The target is an Asp23/Gls24 family envelope stress response protein from Bacillota, possibly a single domain of it: MGEDTLNISGLETPLGQLKVTNEVIAILSGIAAMEEDGVYAMSGGITGELAQALGIKNLSKGVKIETDEEGIHVNIYVIVELGVRIPDVAWSIQEKVKKMVEKMTGSKVAEVNIHVQGVNIFKGKENLNENI

The starting design is a 94-residue minibinder: SVKEYEKLYKRFQKALKKLEKKSNSKRIRMVLKIAKSKLKEFRKKIKEAKKIEKKGEKPSKKLKKVIEELKKDYEVLMALLFLLVQYEEEEASN

Predicted complex (target, then binder):
């Protein structure tokens, strides 16, 4: 894996060649963010509606990727669980995303910015008296 | 070209079923759920493309867009499969 410094050549796989695009990086970043227990969901970005569970439709909508001479710039938009310590969750996401993206691409991640766009407060209320 | 995507769909489906049987870790289950959802979208777009071809319509903006979306879905599915294989290897080596 770590043999590809820029991931331009693609990787041979049993099913074909892997191409690493900004969309692929965005999906991987979203997965890394969702692995954090304090993250309820990926947001739909600046135009997103209420967050969709696990971002089943499109994880990349909650991630914006830019690449320049300093490296990869990742912007992640999340909704967190009620009661989390937001700075701690944000730092954990940054670490996970940086590690994932650098491992998969072989390229430097210049920054990871975490945008908390909301807090999930509905799980407890959703269980209360909805069908009574 | 739609025929090629049908072959890829079946190969992805088989690979995900095999990986699902090998591991039950939380992160693998999460990525499998995402991959299955994307694969379902991929299949729907293949069916849409086949319907357009079956009507005998000329290449249209709609058909070209569906084919472009299939290419994007393929790239995402490959990345998810690669990640799943990597996770499975890490867990097998402990």
């Amino acid at each position: 894996m770590g043999e590809d410094t820029l991931n331009i050549s693609g990787l041979e796989t049993p099913l074909g060649q892997l191409k690493v695009t900004n969309e692929v990086i965005a999906i991987l970043s979203g997965i890394a963010a969702m692995e954090e227990d304090g993250v309820y969901a990926m947001s739909g970005g600046i135009t997103g509606e209420l967050a969709q569970a696990l971002g089943i439709k499109n994880l990349s909508k909650g991630v914006k990727i830019e690449t320049d001479e300093e490296g990869i710039h990742v912007n992640i938009y999340v909704i967190v669980e009620l009661g989390v310590r937001i700075p701690d969750v944000a730092w954990s996401i940054q670490e996970k995303v940086k590690k994932m993206v650098e491992k998969m691409t072989g390229s430097k991640v210049a920054e990871v910015n975490i945008h908390v766009q909301g807090v999930n407060i509905f799980k407890g209320k959703e269980n209360l008296n909805e069908n009574i | 070209s739609v025929k090629e995507y049908e072959k890829l769909y079946k190969r992805f489906q088989k690979a995900l079923k095999k990986l699902e049987k090998k591991s039950n870790s939380k992160r693998i289950r999460m990525v499998l759920k995402i991959a299955k959802s994307k694969l379902k979208e991929f299949r729907k777009k293949i069916k849409e493309a086949k319907k357009i071809e079956k009507k005998g319509e000329k290449p249209s903006k709609k058909l070209k867009k569906v084919i472009e979306e299939l290419k994007k879905d393929y790239e995402v599915l490959m990345a998810l499969l690669f990640l799943l294989v990597q996770y499975e290897e890490e867990e097998a080596s402990n």

The binder's second and third helices meet a largely hydrophobic surface that includes the target's helical V24, I27, I31 and M100, with L15 on a loop and L18 on a strand. The target's E35 and K103 supply charge. All structures and binding effects here are computed, not measured. Each mutant is compared with the template, the best design so far.

## Mutant 1: L81F/L83R

Problem: On binder helix 3, L81 has no steady contact, while L83 rests against target I31 and M100. What is the predicted binding consequence of L81F/L83R?

Solution: Decline, and a steep one. No reliable complex emerges. Arginine's long, charged side chain may suit that greasy patch poorly, though either swap could be responsible.

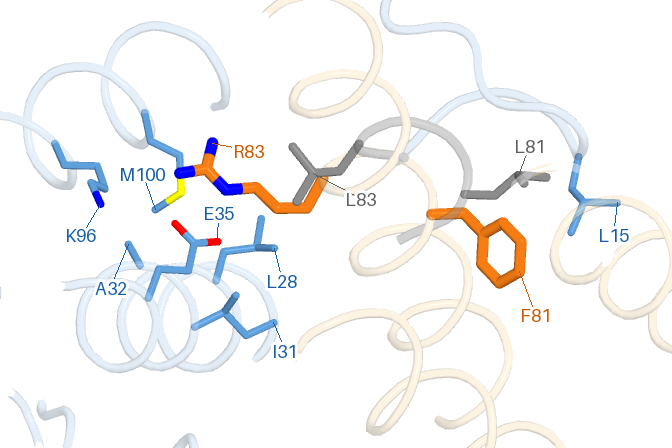
L81F/L83R near target L15, I31 and M100, with old side chains gray, new ones orange and target residues blue. Throughout, dashed lines are the polar contacts of just the one model drawn; the description keeps to bonds found in a majority of the models.

## Mutant 2: R27V/M30I

Problem: On binder helix 2, R27 grazes target E35, and M30 lies against target I31, M34 and E35. How does R27V/M30I change predicted affinity?

Solution: It probably lowers it greatly. The binder finds no convincing placement. Both new residues are β-branched, and may lack the reach and flexibility of the originals.

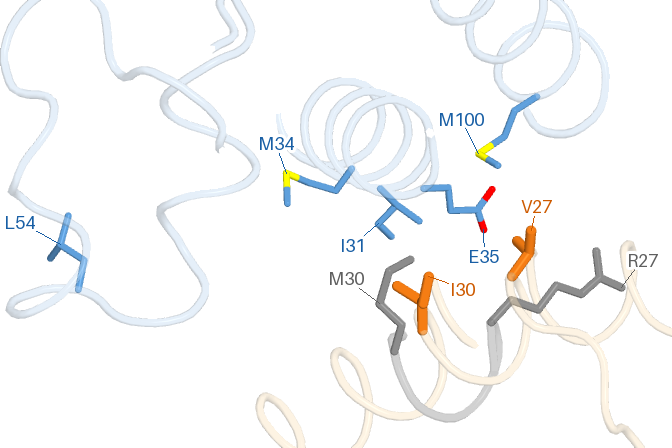
R27V/M30I beside target I31, M34 and E35.

## Mutant 3: K26L/R27S

Problem: Binder K26 and R27 brush target D37 and E35, respectively. Is K26L/R27S predicted to bind better, worse or the same?

Solution: Much worse, with no dependable pose. Removing two positive charges beside acidic target residues may weaken the attraction.

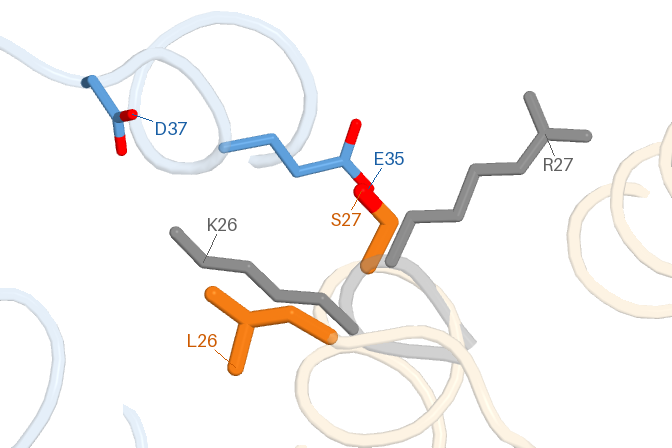
K26L/R27S beside target E35 and D37.

## Mutant 4: R27Y/E75R

Problem: Binder R27 sits lightly by target E35, and E75, on helix 3, by target T21 and V24. Does R27Y/E75R reduce predicted binding?

Solution: Yes, sharply, and the docking becomes uncertain. Three failed mutants now share the loss of R27, suggesting that it matters, although none changes it alone.

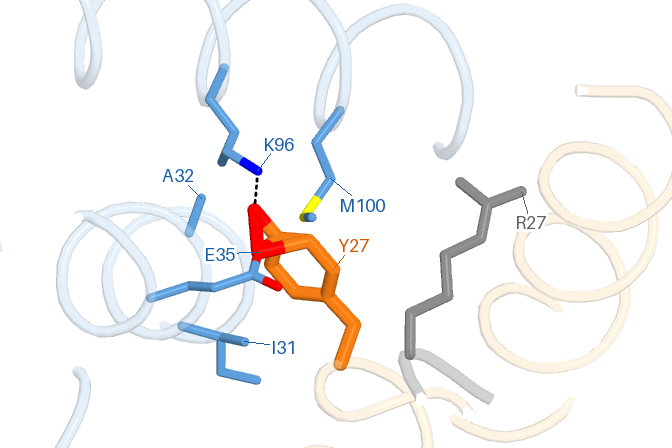
R27Y near target I31, E35 and M100.

## Mutant 5: R11E

Problem: R11, on binder helix 1, just reaches target P14. What is the predicted effect of R11E?

Solution: None, more or less. E11 makes no lasting contact, but the binder shifts, bringing its E4, Y5 and L8 against target L15. Extra contacts need not mean a better design, and the template stays.

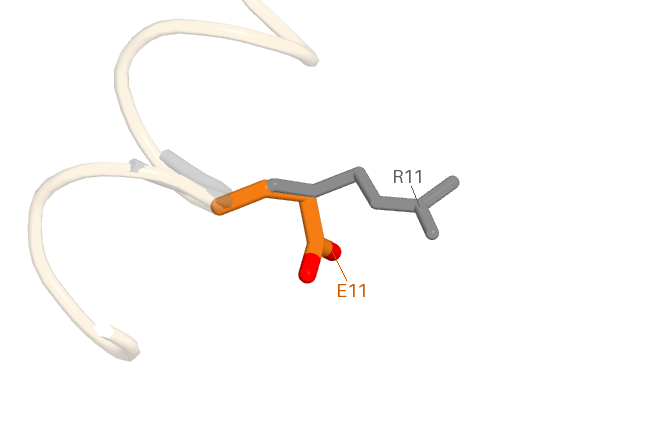
R11E, with the old binder laid onto the new pose and no target residue close enough to draw.

## Mutant 6: E75W

Problem: Binder E75 skims target T21 and V24. How does E75W change predicted affinity?

Solution: It probably lowers it a great deal. No trustworthy pose remains, perhaps because the bulky indole cannot fit beside the target's strand and helix.

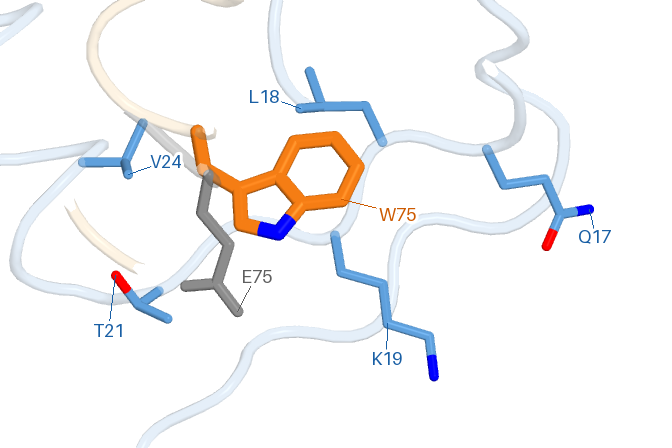
E75W near target L18, K19, T21 and V24.

## Mutant 7: K26E/Y87H

Problem: Binder K26 grazes target D37. Y87, on helix 3, hydrogen-bonds to target E35 and leans on it and M100. Is K26E/Y87H modelled as better, worse or the same?

Solution: Far worse, with no credible complex. Histidine may be too short to replace tyrosine's hydrogen bond, though the charge reversal could contribute.

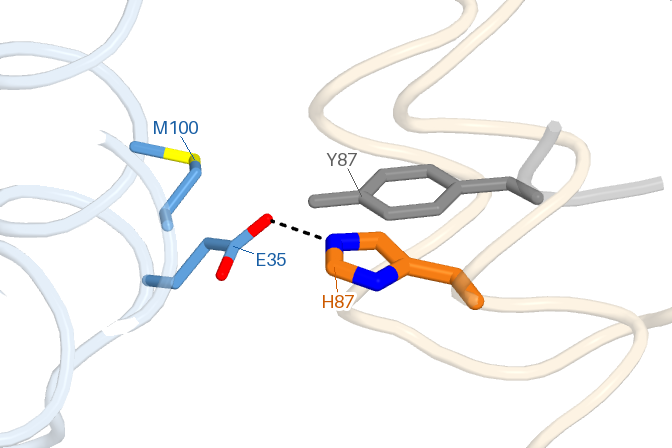
Y87H beside target E35 and M100.

## Mutant 8: K26D/S37D

Problem: Binder K26 has only its light contact with target D37, and binder S37, also on helix 2, has no steady partner. Does K26D/S37D reduce predicted binding?

Solution: No, it roughly holds, and the template stays. Neither aspartate engages the target. K26 looks dispensable, which points toward R27S and Y87H as the likelier problems in mutants 3 and 7.

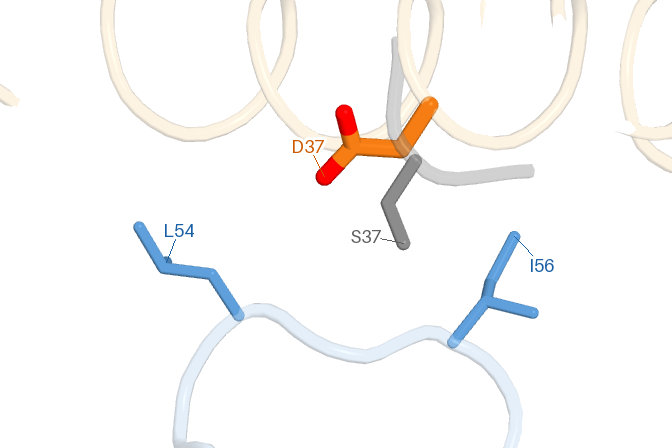
S37D near target L54 and I56.

## Mutant 9: E90T

Problem: E90, late in binder helix 3, forms a salt bridge with target K103. What does E90T do to predicted binding?

Solution: Decline. Short, neutral threonine loses the bridge, which is the likely cost. Binder M78 gains target L18, while V76 loses target E23.

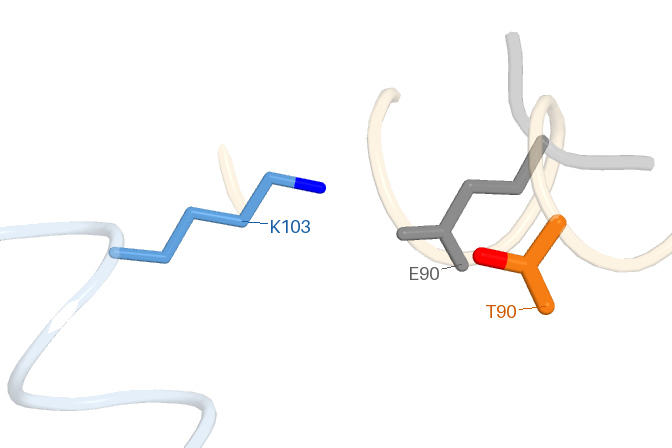
E90T beside target K103.

## Mutant 10: E75S

Problem: Binder E75 is in loose contact with target T21 and V24. How does E75S change predicted affinity?

Solution: It probably lowers it. The pose shifts, S75 only brushes target L18, K19 and V24, and binder V76 loses target E23. With tryptophan also disfavored, this spot may need an intermediate size.

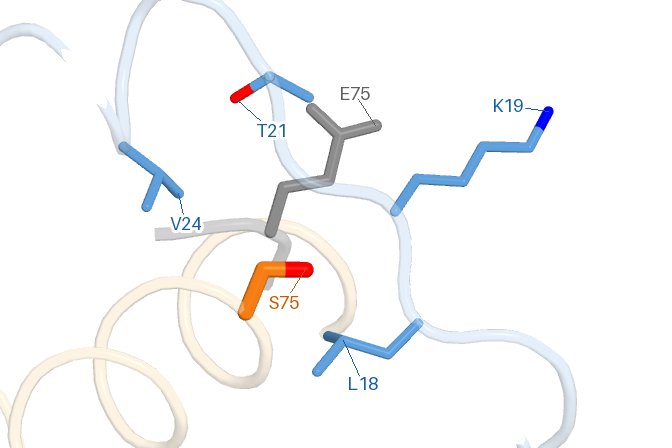
E75S near target L18, K19, T21 and V24.

## Mutant 11: R11Q

Problem: Binder R11 makes glancing contact with target P14. Is R11Q expected to bind better, worse or the same?

Solution: Better, and it becomes the template. Q11 grazes target E12, and binder F82 picks up target L6. These contacts explain little, and since R11E made no difference, losing the positive charge is not the whole story.

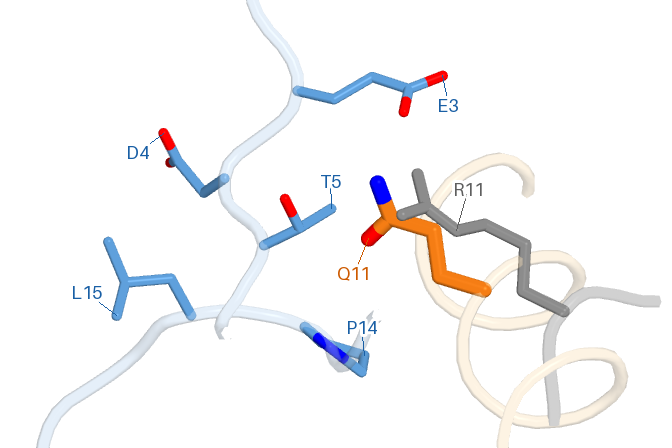
R11Q near target E3, D4, P14 and L15.

## Mutant 12: Y5H/F82W

Problem: Y5, on binder helix 1, has no steady contact, while F82, on helix 3, now sits against target L6 and L18. Does Y5H/F82W reduce predicted binding?

Solution: No, it increases it, and both swaps join the template. W82 nestles among target L11, T13, L18, L28 and M104, while H5 stays unengaged. The larger ring plausibly fills this hydrophobic pocket better, though it is never tested alone.

The pose also shifts. Binder Q11 and F12 gain target L15, and A79 gains target L18. Binder E75, L83 and V85 lose target K19, M100 and I8, respectively.

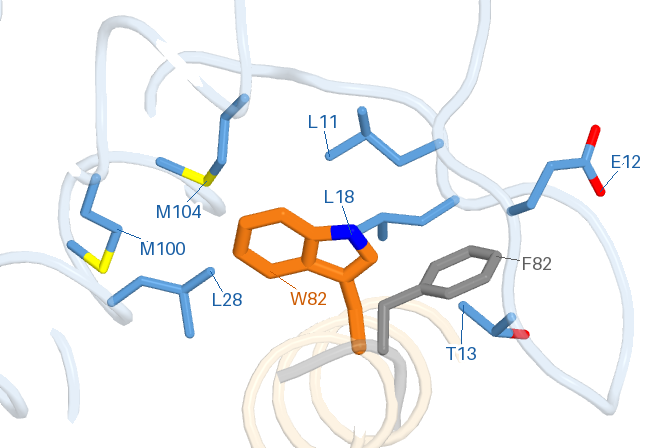
F82W among target L11, T13, L18, L28 and M104.

## Mutant 13: E90D

Problem: In this template, binder E90 merely brushes target K99. What is the predicted effect of E90D?

Solution: None to speak of, so E90 stays. D90 has no steady contact, but with the earlier salt bridge already gone, shortening the side chain probably has little to cost.

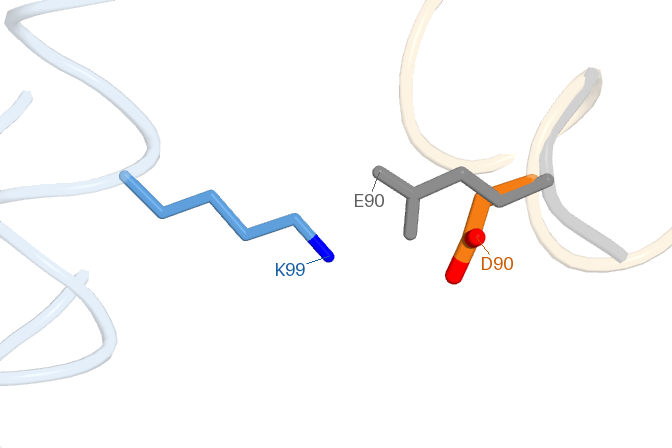
E90D near target K99.

## Mutant 14: V76I

Problem: V76, on binder helix 3, rests against target I27 and I56. How does V76I change predicted affinity?

Solution: It probably leaves it about unchanged, and V76 stays. Isoleucine keeps both partners, so the extra carbon seems to fit without adding much.

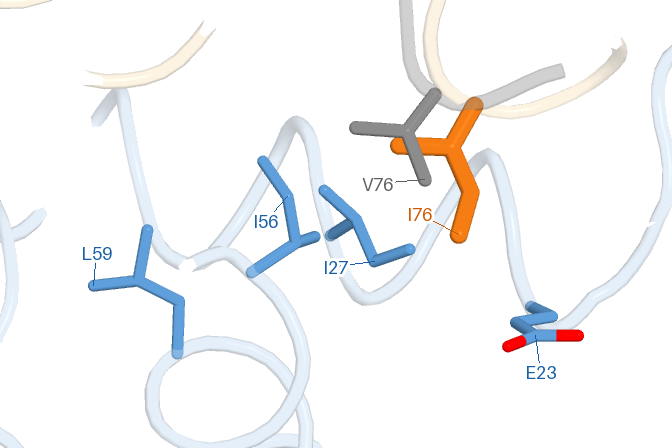
V76I beside target I27 and I56.

## Mutant 15: L81V/L83F

Problem: Binder L81 now covers target T13, P14 and L15, while L83 meets target L28 and I31. Is L81V/L83F predicted to be better, worse or the same?

Solution: Much worse. V81 only skims its three partners, and binder Q11 loses target L15. F83 keeps its partners and adds target M100. Valine may be too short for the loop, or phenylalanine too bulky for its site.

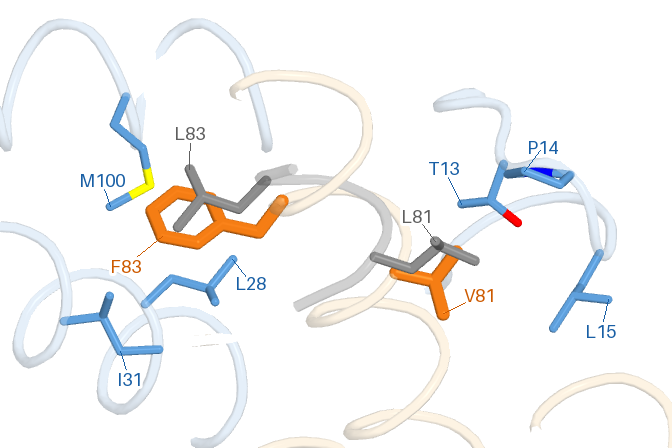
L81V/L83F near target T13, P14, L15, L28, I31 and M100.

## Mutant 16: E75N/M78L

Problem: Binder E75 grazes target L18, and M78, a turn further along, lies over target T13, L15, G16 and Q17. Does E75N/M78L reduce predicted binding?

Solution: No, it increases it, and both swaps enter the template. N75 rests against target K19 and hydrogen-bonds to its backbone, while L78 meets target L15, G16 and L18. Binder Y74 regains a hydrogen bond to the target's L15 backbone, though L81 loses target T13. A mid-sized amide suits exposed backbone and leucine suits its greasy neighbors, so either swap may help.

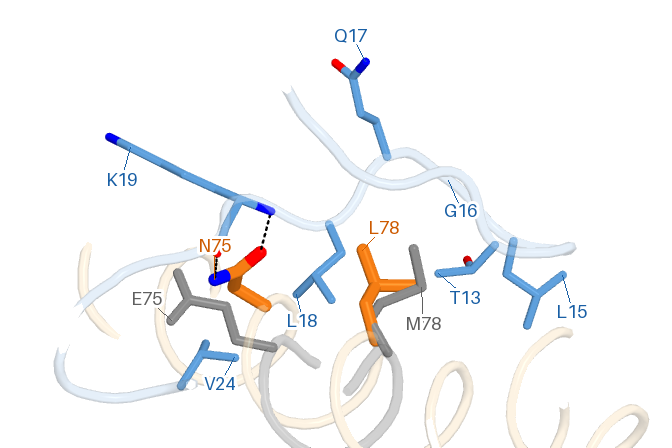
E75N/M78L beside target L15, G16, L18 and K19.

## Mutant 17: V76N/Y87R

Problem: Binder V76 contacts target I27, and Y87 leans on and hydrogen-bonds to target E35. What is the predicted consequence of V76N/Y87R?

Solution: Decline, a large one, with no reliable pose. Asparagine puts a polar group against a hydrophobic partner, and arginine, despite complementing E35's charge, may not reproduce the ring's fit.

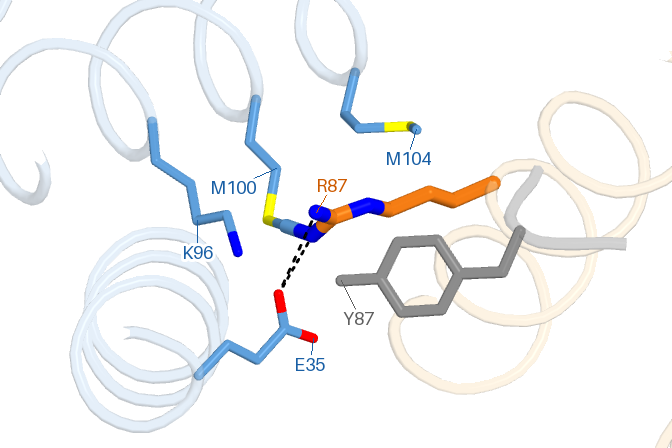
Y87R near target E35, K96, M100 and M104.

## Mutant 18: Y87D

Problem: Binder Y87 holds target E35 through its ring and a hydrogen bond. How does Y87D change predicted affinity?

Solution: It probably lowers it. D87 makes no steady contact, although binder M30 gains target I31 and V76 gains target I56. Aspartate is short and shares E35's charge, and this lone swap supports a real role for tyrosine.

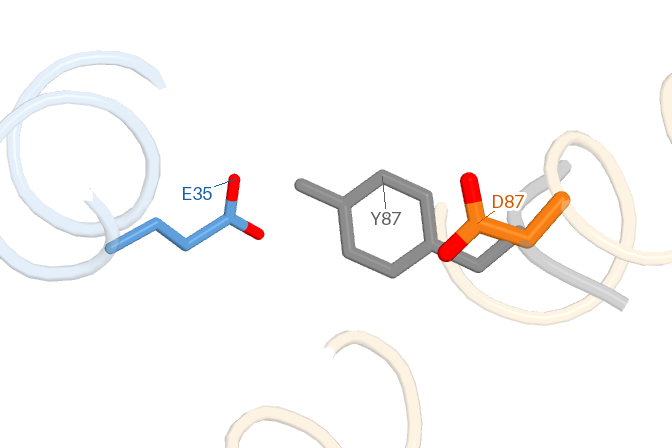
Y87D near target E35.

## Mutant 19: L81Q/L83D

Problem: Binder L81 lies against target P14 and L15, and L83 against target L28 and I31. Is L81Q/L83D expected to bind better, worse or the same?

Solution: Worse. Q81 keeps both partners, but D83 keeps only L28. Binder A79 loses target L28, and Y87 lets go of target E35. Binder K26 and R27 engage E35 instead, the latter by a salt bridge, and binder V31 meets target I31. These gains apparently cannot offset placing polar groups on hydrophobic surface.

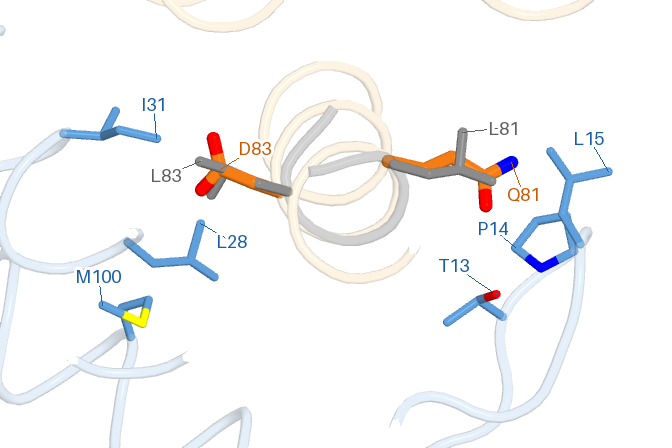
L81Q/L83D near target P14, L15, L28 and I31.

## What this target wants

The best design is mutant 16, carrying Y5H/R11Q/E75N/M78L/F82W. It has a confidently modelled interface and is predicted to bind far better than the start.

Its sequence is: SVKEHEKLYKQFQKALKKLEKKSNSKRIRMVLKIAKSKLKEFRKKIKEAKKIEKKGEKPSKKLKKVIEELKKDYNVLLALLWLLVQYEEEEASN

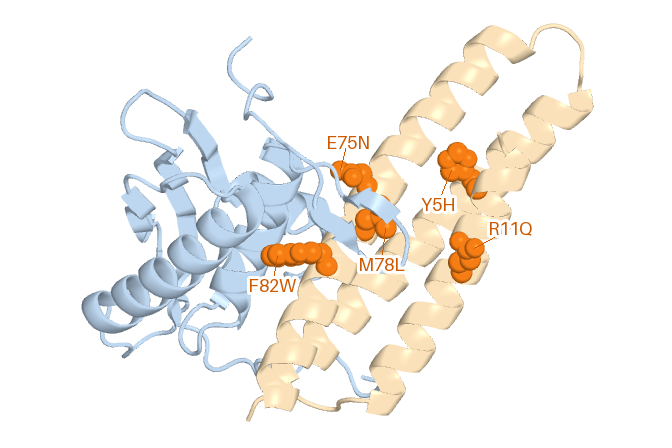
The final complex, with the target pale blue, the binder pale orange and side chains that differ from the start as orange spheres.

The predictions favor a hydrophobic face on binder helix 3. At its center, a large aromatic, W82, fills the pocket around target L11, L18, L28 and M104. Leucines at binder 78 and 81 cover the target's L15 loop, L83 meets target L28 and I31, and valine or isoleucine at binder 76 suits target I27.

Around that core, they favor well-placed hydrogen bonds: binder Y74 and N75 to the backbone of target L15 and K19, Q86 to target K103, and Y87 to target E35. Binder Q11 and F12 add cover for target L15. On helix 2, binder M30 and I34 extend the hydrophobic contact, and R27 seems worth keeping beside target E35. Several of these preferences rest on paired swaps or on modelled contacts alone.

The predictions argue against very bulky or very small residues at binder 75, replacing Y87, and exchanging the leucines at 81 and 83 together. Binder 26 and 37 appear tolerant, and the acid at 90 seems to matter chiefly when the pose lets it reach target K103.